# Fitting an antibody to a charged face of an ArsR family regulator

The binder covers a surface of helices and loops on an ArsR family transcriptional regulator from Haloferacales. One part is an arginine-rich stretch near the N-terminus, and the other is a helix-loop-helix segment that mixes acidic and basic side chains.

Target sequence: MRLRRPTDFLILDVLSDGERNTGANIADLIERDRGYVNTQLPTIEDQGFVKKIGPHQNSGLYQITPLGIAAVQKQSLYSESEDEFETAIRELADQIEITRPSVTIHK

The binder is an antibody Fv with a heavy chain (HC) and a light chain (LC), each numbered sequentially rather than by an antibody scheme.

Starting design: VH: QITLKESGPTLVKPTQTLTLTCTVSGFSLTDYSVHWIRQPPGKALEWLGVISFSGRTRYNAAFMSRLTITKDNSKNQVVLTMNNMDPVDTATYYCARIDDESPALGYWGQGTLVTVSS VL: DIQMTQSPSSLSASVGDRVTITCKASQDILEELAWYQQKPGKAPKLLIYDADSRATGVPDRFSGSGYGTDFTFTISSLQPEDIATYFCQQSYEYPYTFGQGTKLEIK

Here is the predicted structure of the unmutated complex.
Amino acid sequence: MRLRRPTDFLILDVLSDGERNTGANIADLIERDRGYVNTQLPTIEDQGFVKKIGPHQNSGLYQITPLGIAAVQKQSLYSESEDEFETAIRELADQIEITRPSVTIHK
Amino acid sequence: QITLKESGPTLVKPTQTLTLTCTVSGFSLTDYSVHWIRQPPGKALEWLGVISFSGRTRYNAAFMSRLTITKDNSKNQVVLTMNNMDPVDTATYYCARIDDESPALGYWGQGTLVTVSS
Amino acid sequence: DIQMTQSPSSLSASVGDRVTITCKASQDILEELAWYQQKPGKAPKLLIYDADSRATGVPDRFSGSGYGTDFTFTISSLQPEDIATYFCQQSYEYPYTFGQGTKLEIK
């Protein structure tokens, strides 16, 4: 598993509110080039930290996964031991649920 | 093929305004920032500033009072303007873009020497 | 601003020698350090990014290491075409800052 520091963790941190976002918005928020962020997003997705949100195949929208949230929570461990990091984030991810917002209409 | 090329005057008189144009090819200015860097003869490189893919600018505080960076995305041009030039501003000026794999500067123009003298 | 201090300022070595240059950042920059080669009259050429990763097309004899504040650049077996000035640069935060350079000569 390969995460670039700080950039990949900045991407995950911005997405940690569970909201969907585009590469362009992420790039602006973390102050990195859109092209660079768009290069990193597929590699982060392939590792299971984010997913593309459909139904359109090329929607450009990404959302963090439970594993991605766990990675942000354990990021200090990544520098110390990649094996312990991977074990810790997989265990923590099992305890994470990402829910959709609900809408309440009050008269 | 990604290229950047600086163009503009090579001789400027003290107090005048320098205007340099960086023309880019092989990538879109809506995807990548362009940085300006200079190097006085025999001295270290100095980062001047950047214009982001979205048009935001950041300037080195040492130059920000007299430095402006603008761009025209459709023309693939980034323009550096530096007011009140002084002989100490004599340097080779470069425009650059980050590498494909990191925020390090992987693509540089050939540079243009600007001499400031009477 | 983050200051980058290189050592030595100049170095003379023979073809085939192992050459080592160091760079110290005034504050923690994680792995956001690059090494460049610059020949007279030419633009800088990126050799190493993320402290230890070779840029595309860069020969295996060039390597880097380090994390945090202390970084090392190594040429494992010096070649005649390696005569140049070498310098480090941090990309952790703006303004980007550069080391003063190390002039490498062949004796």

At the outset, the HC covers much of the target from Ala27 to Tyr36 and reaches its Arg4, while the LC lies against target Arg5 and Pro6. Each trial mutates the parent, meaning the best design so far. All structures and outcomes here are computed, with nothing measured at the bench.

## 1. What does LC Leu30→Met do?

This CDR-L1 leucine rests against target Pro6. The mutant is predicted to bind much more tightly and becomes the parent. Methionine touches both Arg5 and Pro6 of the target, probably helped by its slender, flexible, nonpolar chain. Nearby, LC Glu31 gains a salt bridge to target Arg2 and LC Glu32 a hydrogen bond to target Thr7, although HC Glu101 loses its bonds to target Arg4.

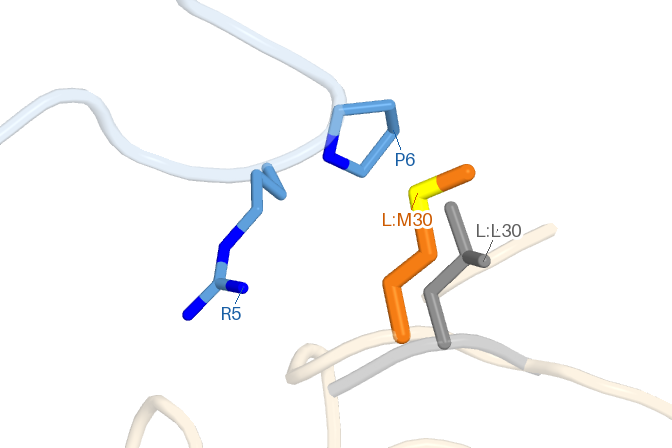
LC Leu30→Met, with the old side chain in gray, the new one in orange, and target Arg5 and Pro6 in blue. Throughout, dashed lines are the polar contacts of just the one model drawn; some don't hold up in repeat predictions, and the text doesn't count them.

## 2. How does LC Ser53→Leu fare?

The serine, in CDR-L2, only grazes target Arg4. The mutation is predicted to be neutral, so the parent stays. Leucine brushes target Arg2 instead, and HC Glu101 recovers a backbone hydrogen bond to target Arg4. A hydrocarbon here seems to offer these arginines little.

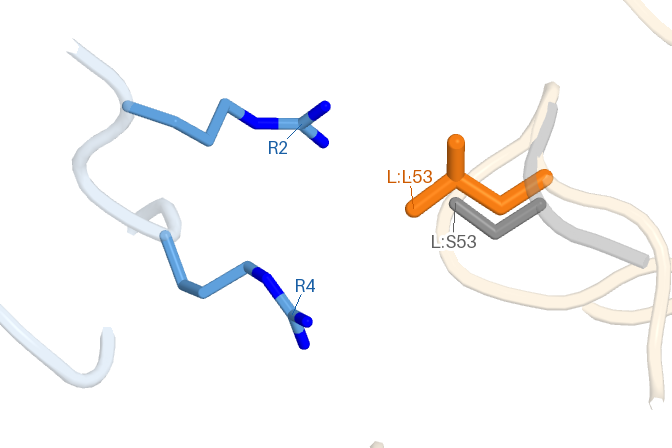
LC Ser53→Leu beside target Arg2 and Arg4.

## 3. What follows from HC Arg58→Asn?

This CDR-H2 arginine forms a salt bridge with target Glu31. Replacing it is expected to reduce affinity sharply. The variant cannot be placed reliably on the target, so its contacts are unknown, but a short, neutral asparagine could not preserve the charge pair.

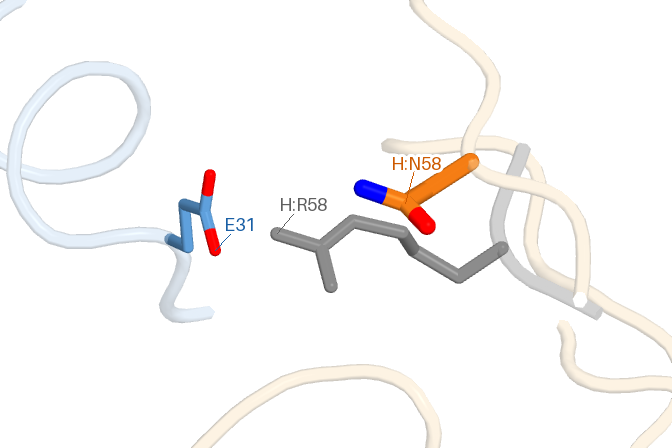
HC Arg58→Asn with target Glu31.

## 4. What happens with HC Tyr32→Ser?

In CDR-H1, the tyrosine lies against target Asp33 and Gly35. The mutant is predicted to bind far more weakly, and no dependable binding arrangement emerges. Glycine leaves the target backbone open to a broad ring, and serine is probably too small to cover it.

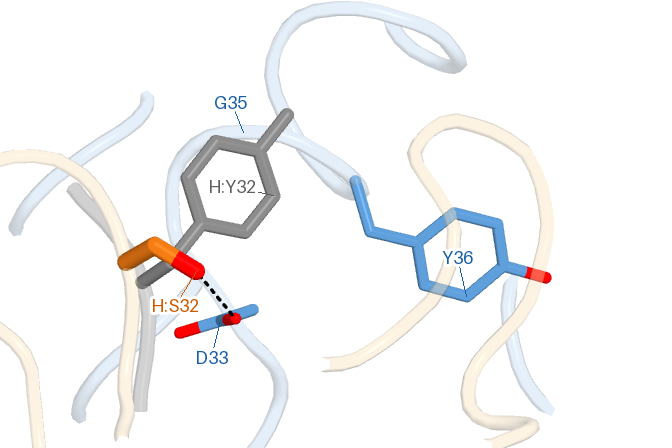
HC Tyr32→Ser near target Asp33, Gly35 and Tyr36.

## 5. How does LC Glu31→Trp compare with the parent?

This CDR-L1 glutamate forms salt bridges with target Arg2 and Arg5, leans on Arg4 and Arg5, and hydrogen-bonds to the Arg5 backbone. The variant underperforms badly in silico. Its position is uncertain, but trading an acid for a bulky neutral ring plausibly removes an anchor among the arginines.

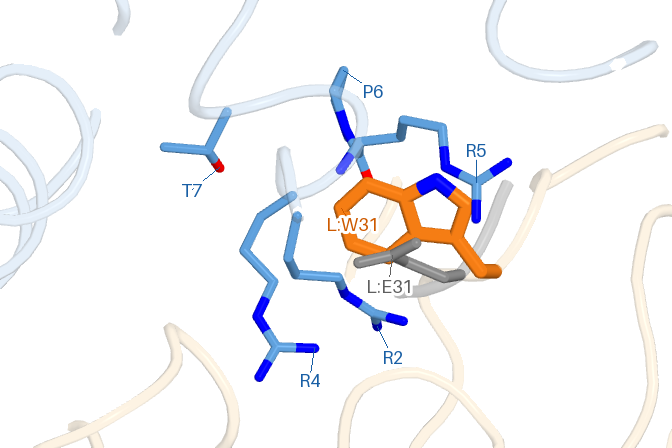
LC Glu31→Trp, overlaid on the parent's pose, with target Arg2, Arg4, Arg5, Pro6 and Thr7.

## 6. What is the effect of LC Ser53→Asp?

The parent still has the serine that skims target Arg4. Aspartate is expected to enhance affinity, and it is carried forward. It forms salt bridges with both Arg2 and Arg4 of the target. Since leucine makes no appreciable difference here, the negative charge is the likely source of the gain.

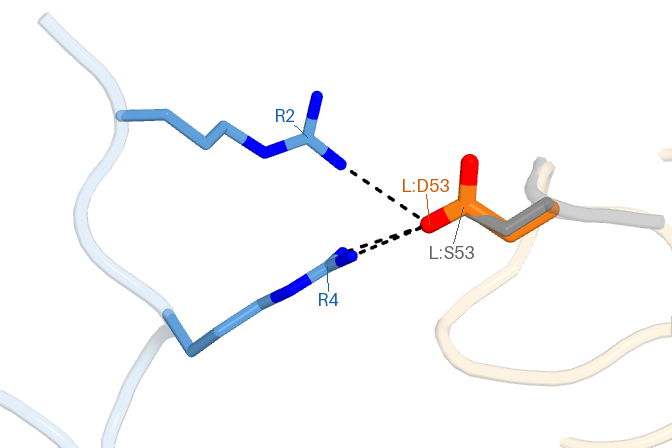
LC Ser53→Asp beside target Arg2 and Arg4.

## 7. What do LC Met30→Phe and LC Asp53→Ser do together?

The methionine sits against target Arg5 and Pro6, while the aspartate pairs with target Arg2 and Arg4. The combination is predicted to be strongly deleterious and yields no trustworthy complex. Restoring serine presumably gives up the salt bridges, and a rigid ring may fit poorly, but this trial cannot divide the blame.

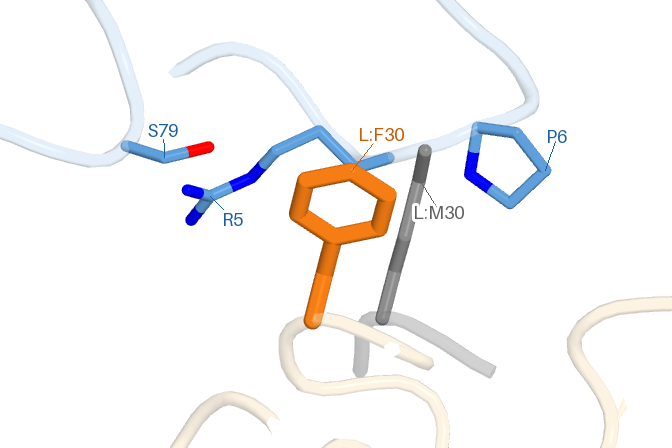
LC Met30→Phe with target Arg5, Pro6 and Ser79.

## 8. What about LC Met30→Trp?

Here the methionine touching target Arg5 and Pro6 is the only residue changed. The mutant is predicted to bind much more weakly. Tryptophan keeps contact with target Arg5, which LC Glu32 now also touches, but loses Pro6. Its large, stiff ring probably cannot follow the surface as methionine does.

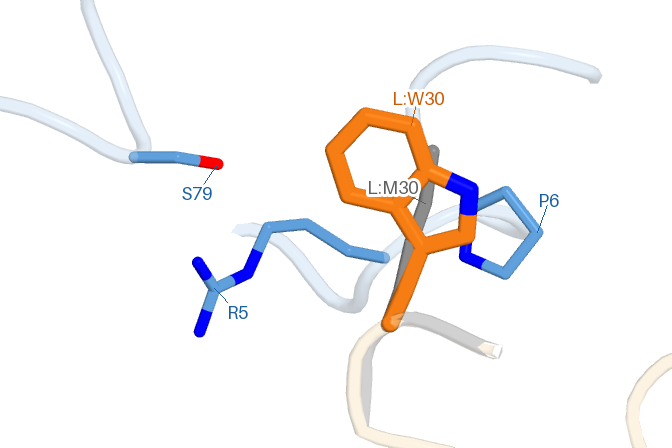
LC Met30→Trp near target Arg5, Pro6 and Ser79.

## 9. How do LC Asp53→Ser and LC Ser91→Gly fare?

The aspartate bridges target Arg2 and Arg4, and the CDR-L3 serine just reaches target Arg32. This pair underperforms the parent in silico. LC Ser53 offers a hydrogen bond to target Arg4, the glycine has no stable contact, and HC Thr30 gains a backbone hydrogen bond to target Arg34. Given trial 6, the lost charge probably contributes, while the glycine's share is unknown.

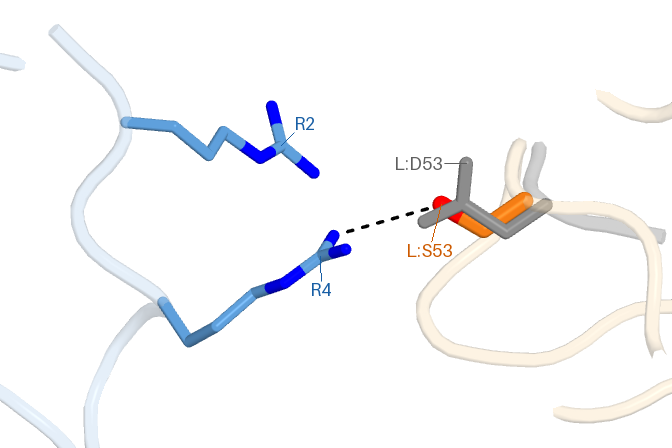
LC Asp53→Ser with target Arg2 and Arg4.

## 10. What comes of HC Ser33→Asp with HC Ser102→Thr?

HC Ser33, in CDR-H1, hydrogen-bonds to target Asp33 through both backbone and side chain. HC Ser102, in CDR-H3, lightly touches target Tyr36. The two mutations are expected to reduce affinity. The new aspartate bonds to the backbone of target Arg34 but sits close to target Asp33, and the threonine grazes target Thr39. Although HC His35 gains a hydrogen bond to target Asp33, HC Asp31 loses its backbone bonds to target Arg34 and Gly35. Repulsion between the acids is a plausible cause, though neither mutation is tested alone.

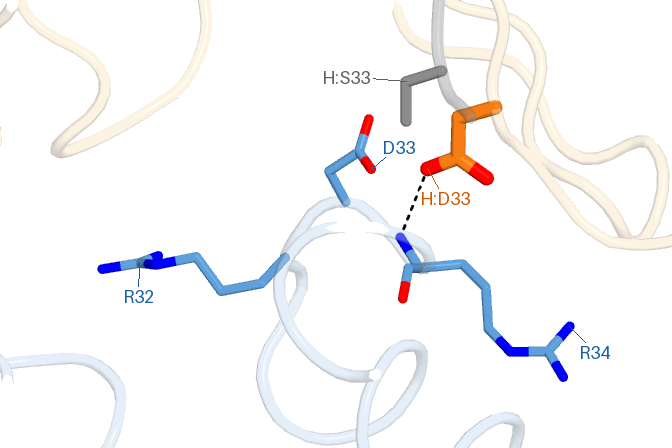
HC Ser33→Asp beside target Arg32, Asp33 and Arg34.

## 11. What if HC Thr30→Ser accompanies LC Met30→His?

The CDR-H1 threonine makes glancing contact with target Arg34, and the methionine rests on target Arg5 and Pro6. The double mutant is predicted to bind more weakly. Both new residues keep the same partners, so the contacts do not explain the result.

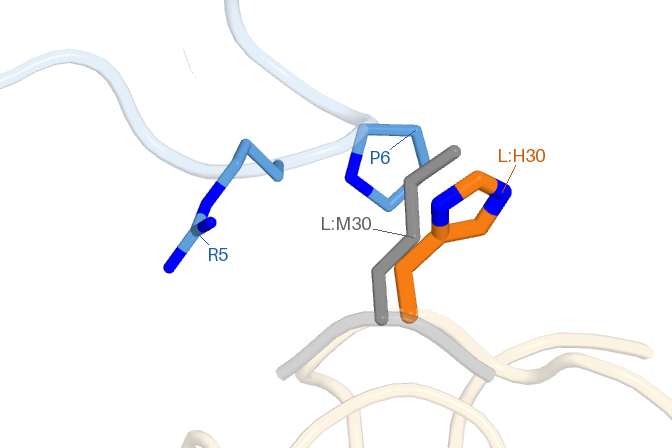
LC Met30→His with target Arg5 and Pro6.

## 12. What does LC Tyr49→Asp change?

This framework tyrosine lies at the edge of target Arg4. The mutation is predicted to be deleterious. Aspartate finds no lasting partner on the target, perhaps because it is too short. Simply placing an acid near the arginines appears not to be enough.

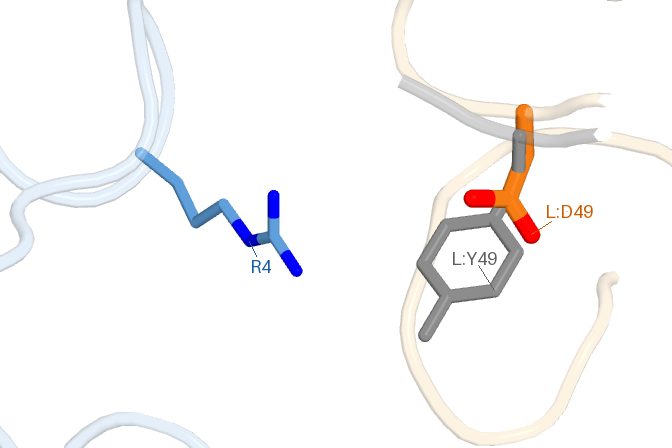
LC Tyr49→Asp near target Arg4.

## 13. How do HC Tyr32→Asn and HC Ser54→Arg play out?

The tyrosine covers target Asp33 and Gly35, and the CDR-H2 serine hydrogen-bonds to target Asp28. In silico, the variant underperforms. Asparagine only brushes target Asp33, while arginine hydrogen-bonds to target Asn25 and lies against Asp28 without a salt bridge. HC Asp100 gains a backbone bond to target Thr39, but HC Asp31 loses one to target Arg34. Losing the ring may matter, as in trial 4, though the two effects are not separated.

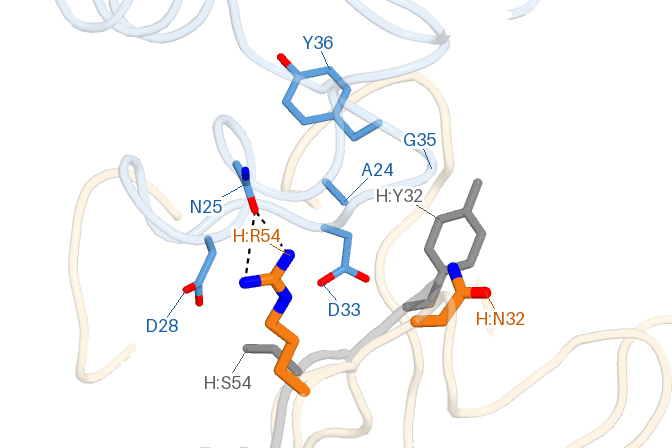
HC Ser54→Arg and HC Tyr32→Asn with target residues including Asn25, Asp28, Asp33 and Gly35.

## 14. What happens with LC Met30→Asn?

A shorter, polar amide replaces the methionine that meets target Arg5 and Pro6. This is expected to reduce affinity greatly. No reliable bound structure is obtained, but asparagine likely lacks the reach and nonpolar surface that this spot favors.

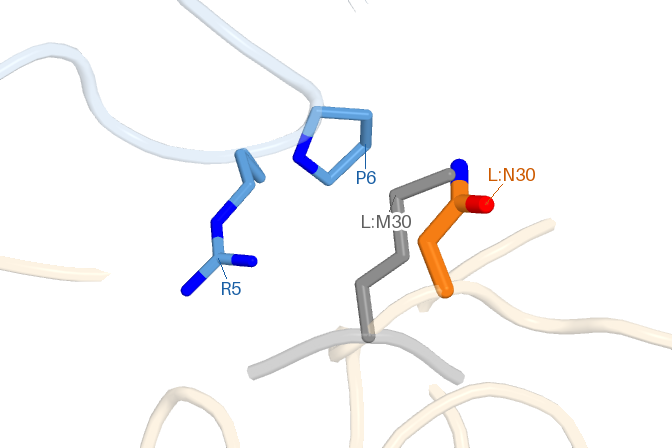
LC Met30→Asn beside target Arg5 and Pro6.

## 15. What results from HC Ser102→Val plus LC Asp50→Val?

The serine skims target Tyr36, and the CDR-L2 aspartate forms a salt bridge with target Arg4. Together the mutations are predicted to be deleterious. Each valine only grazes the earlier partner. New backbone bonds link HC Thr30 to target Arg34 and LC Tyr92 to target Arg32, but HC Asp31 loses its backbone pairing. That loss and the missing salt bridge may explain the outcome, which cannot be assigned to either valine alone.

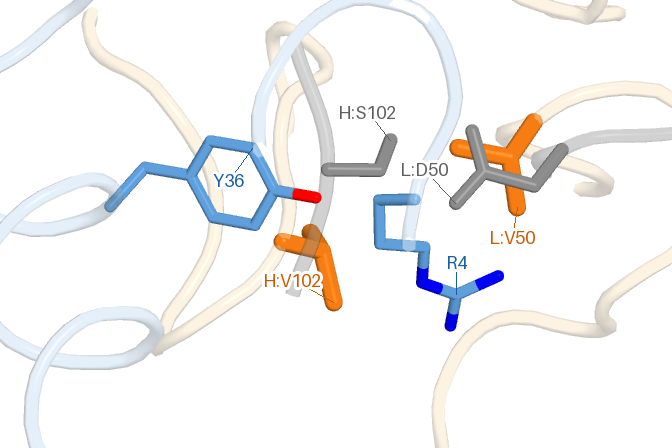
LC Asp50→Val and HC Ser102→Val with target Arg4 and Tyr36.

## 16. What do HC Ser33→Gly and HC Ile98→Thr do together?

The serine hydrogen-bonds to target Asp33, and the CDR-H3 isoleucine presses against target Asp33 and Tyr36. This variant outperforms the parent in silico, and both mutations are kept. Glycine retains the backbone bond to target Asp33, threonine supplies a hydrogen bond to the same residue, and HC Pro103 gains contact with target Arg32. A hydroxyl may suit that carboxylate better than a hydrocarbon, with glycine making room, but the credit belongs to the pair.

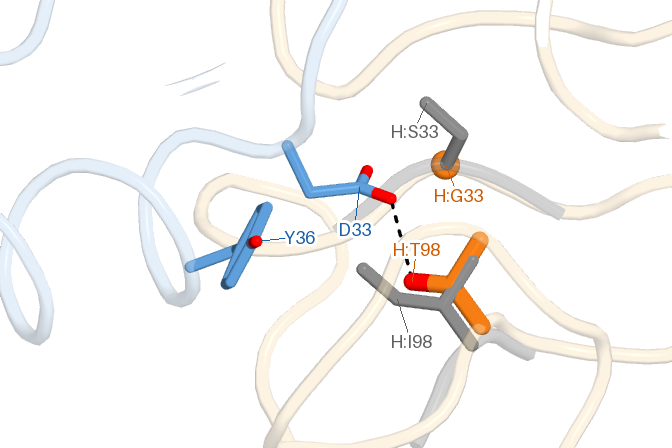
HC Ile98→Thr and HC Ser33→Gly with target Asp33 and Tyr36.

## What does this target want from a binder?

The best design carries LC Leu30→Met, LC Ser53→Asp, HC Ser33→Gly and HC Ile98→Thr, and it is predicted to bind much more tightly than the starting antibody.

Final design: VH: QITLKESGPTLVKPTQTLTLTCTVSGFSLTDYGVHWIRQPPGKALEWLGVISFSGRTRYNAAFMSRLTITKDNSKNQVVLTMNNMDPVDTATYYCARTDDESPALGYWGQGTLVTVSS VL: DIQMTQSPSSLSASVGDRVTITCKASQDIMEELAWYQQKPGKAPKLLIYDADDRATGVPDRFSGSGYGTDFTFTISSLQPEDIATYFCQQSYEYPYTFGQGTKLEIK

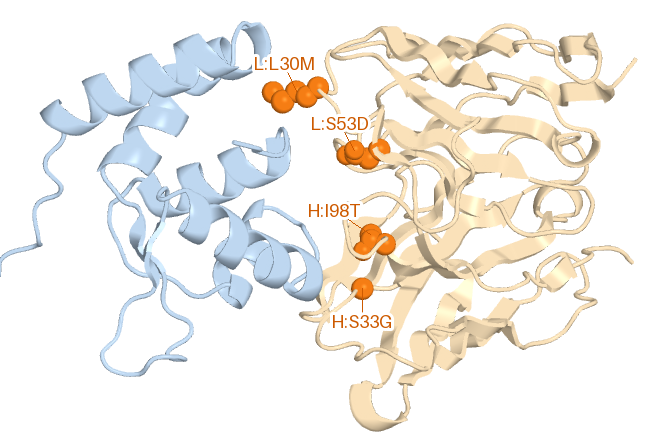
The final complex, with the target in pale blue, the binder in pale orange and the mutated side chains as orange spheres.

Against the target's N-terminal arginines, the predictions favor acids that can reach a partner: LC Glu31 for Arg5, LC Asp50 for Arg4, and LC Asp53 for Arg2 and Arg4. They also favor a flexible, nonpolar methionine at LC position 30, lying across target Arg5 and Pro6.

On the mixed-charge segment, they favor the positive charge of HC Arg58 opposite target Glu31 and the ring of HC Tyr32 over target Asp33 and Gly35. Small, neutral hydrogen-bond donors, HC Gly33 together with HC Thr98, appear to suit target Asp33. HC Asp31 and HC Phe53 also carry the modelled interface, through backbone pairing and aromatic packing respectively, though neither is varied.

The predictions argue against rings or short polar groups at LC position 30, against shrinking HC Tyr32 or removing established salt bridges, and against an acid at LC position 49. Less certainly, they also disfavor a negative charge next to target Asp33.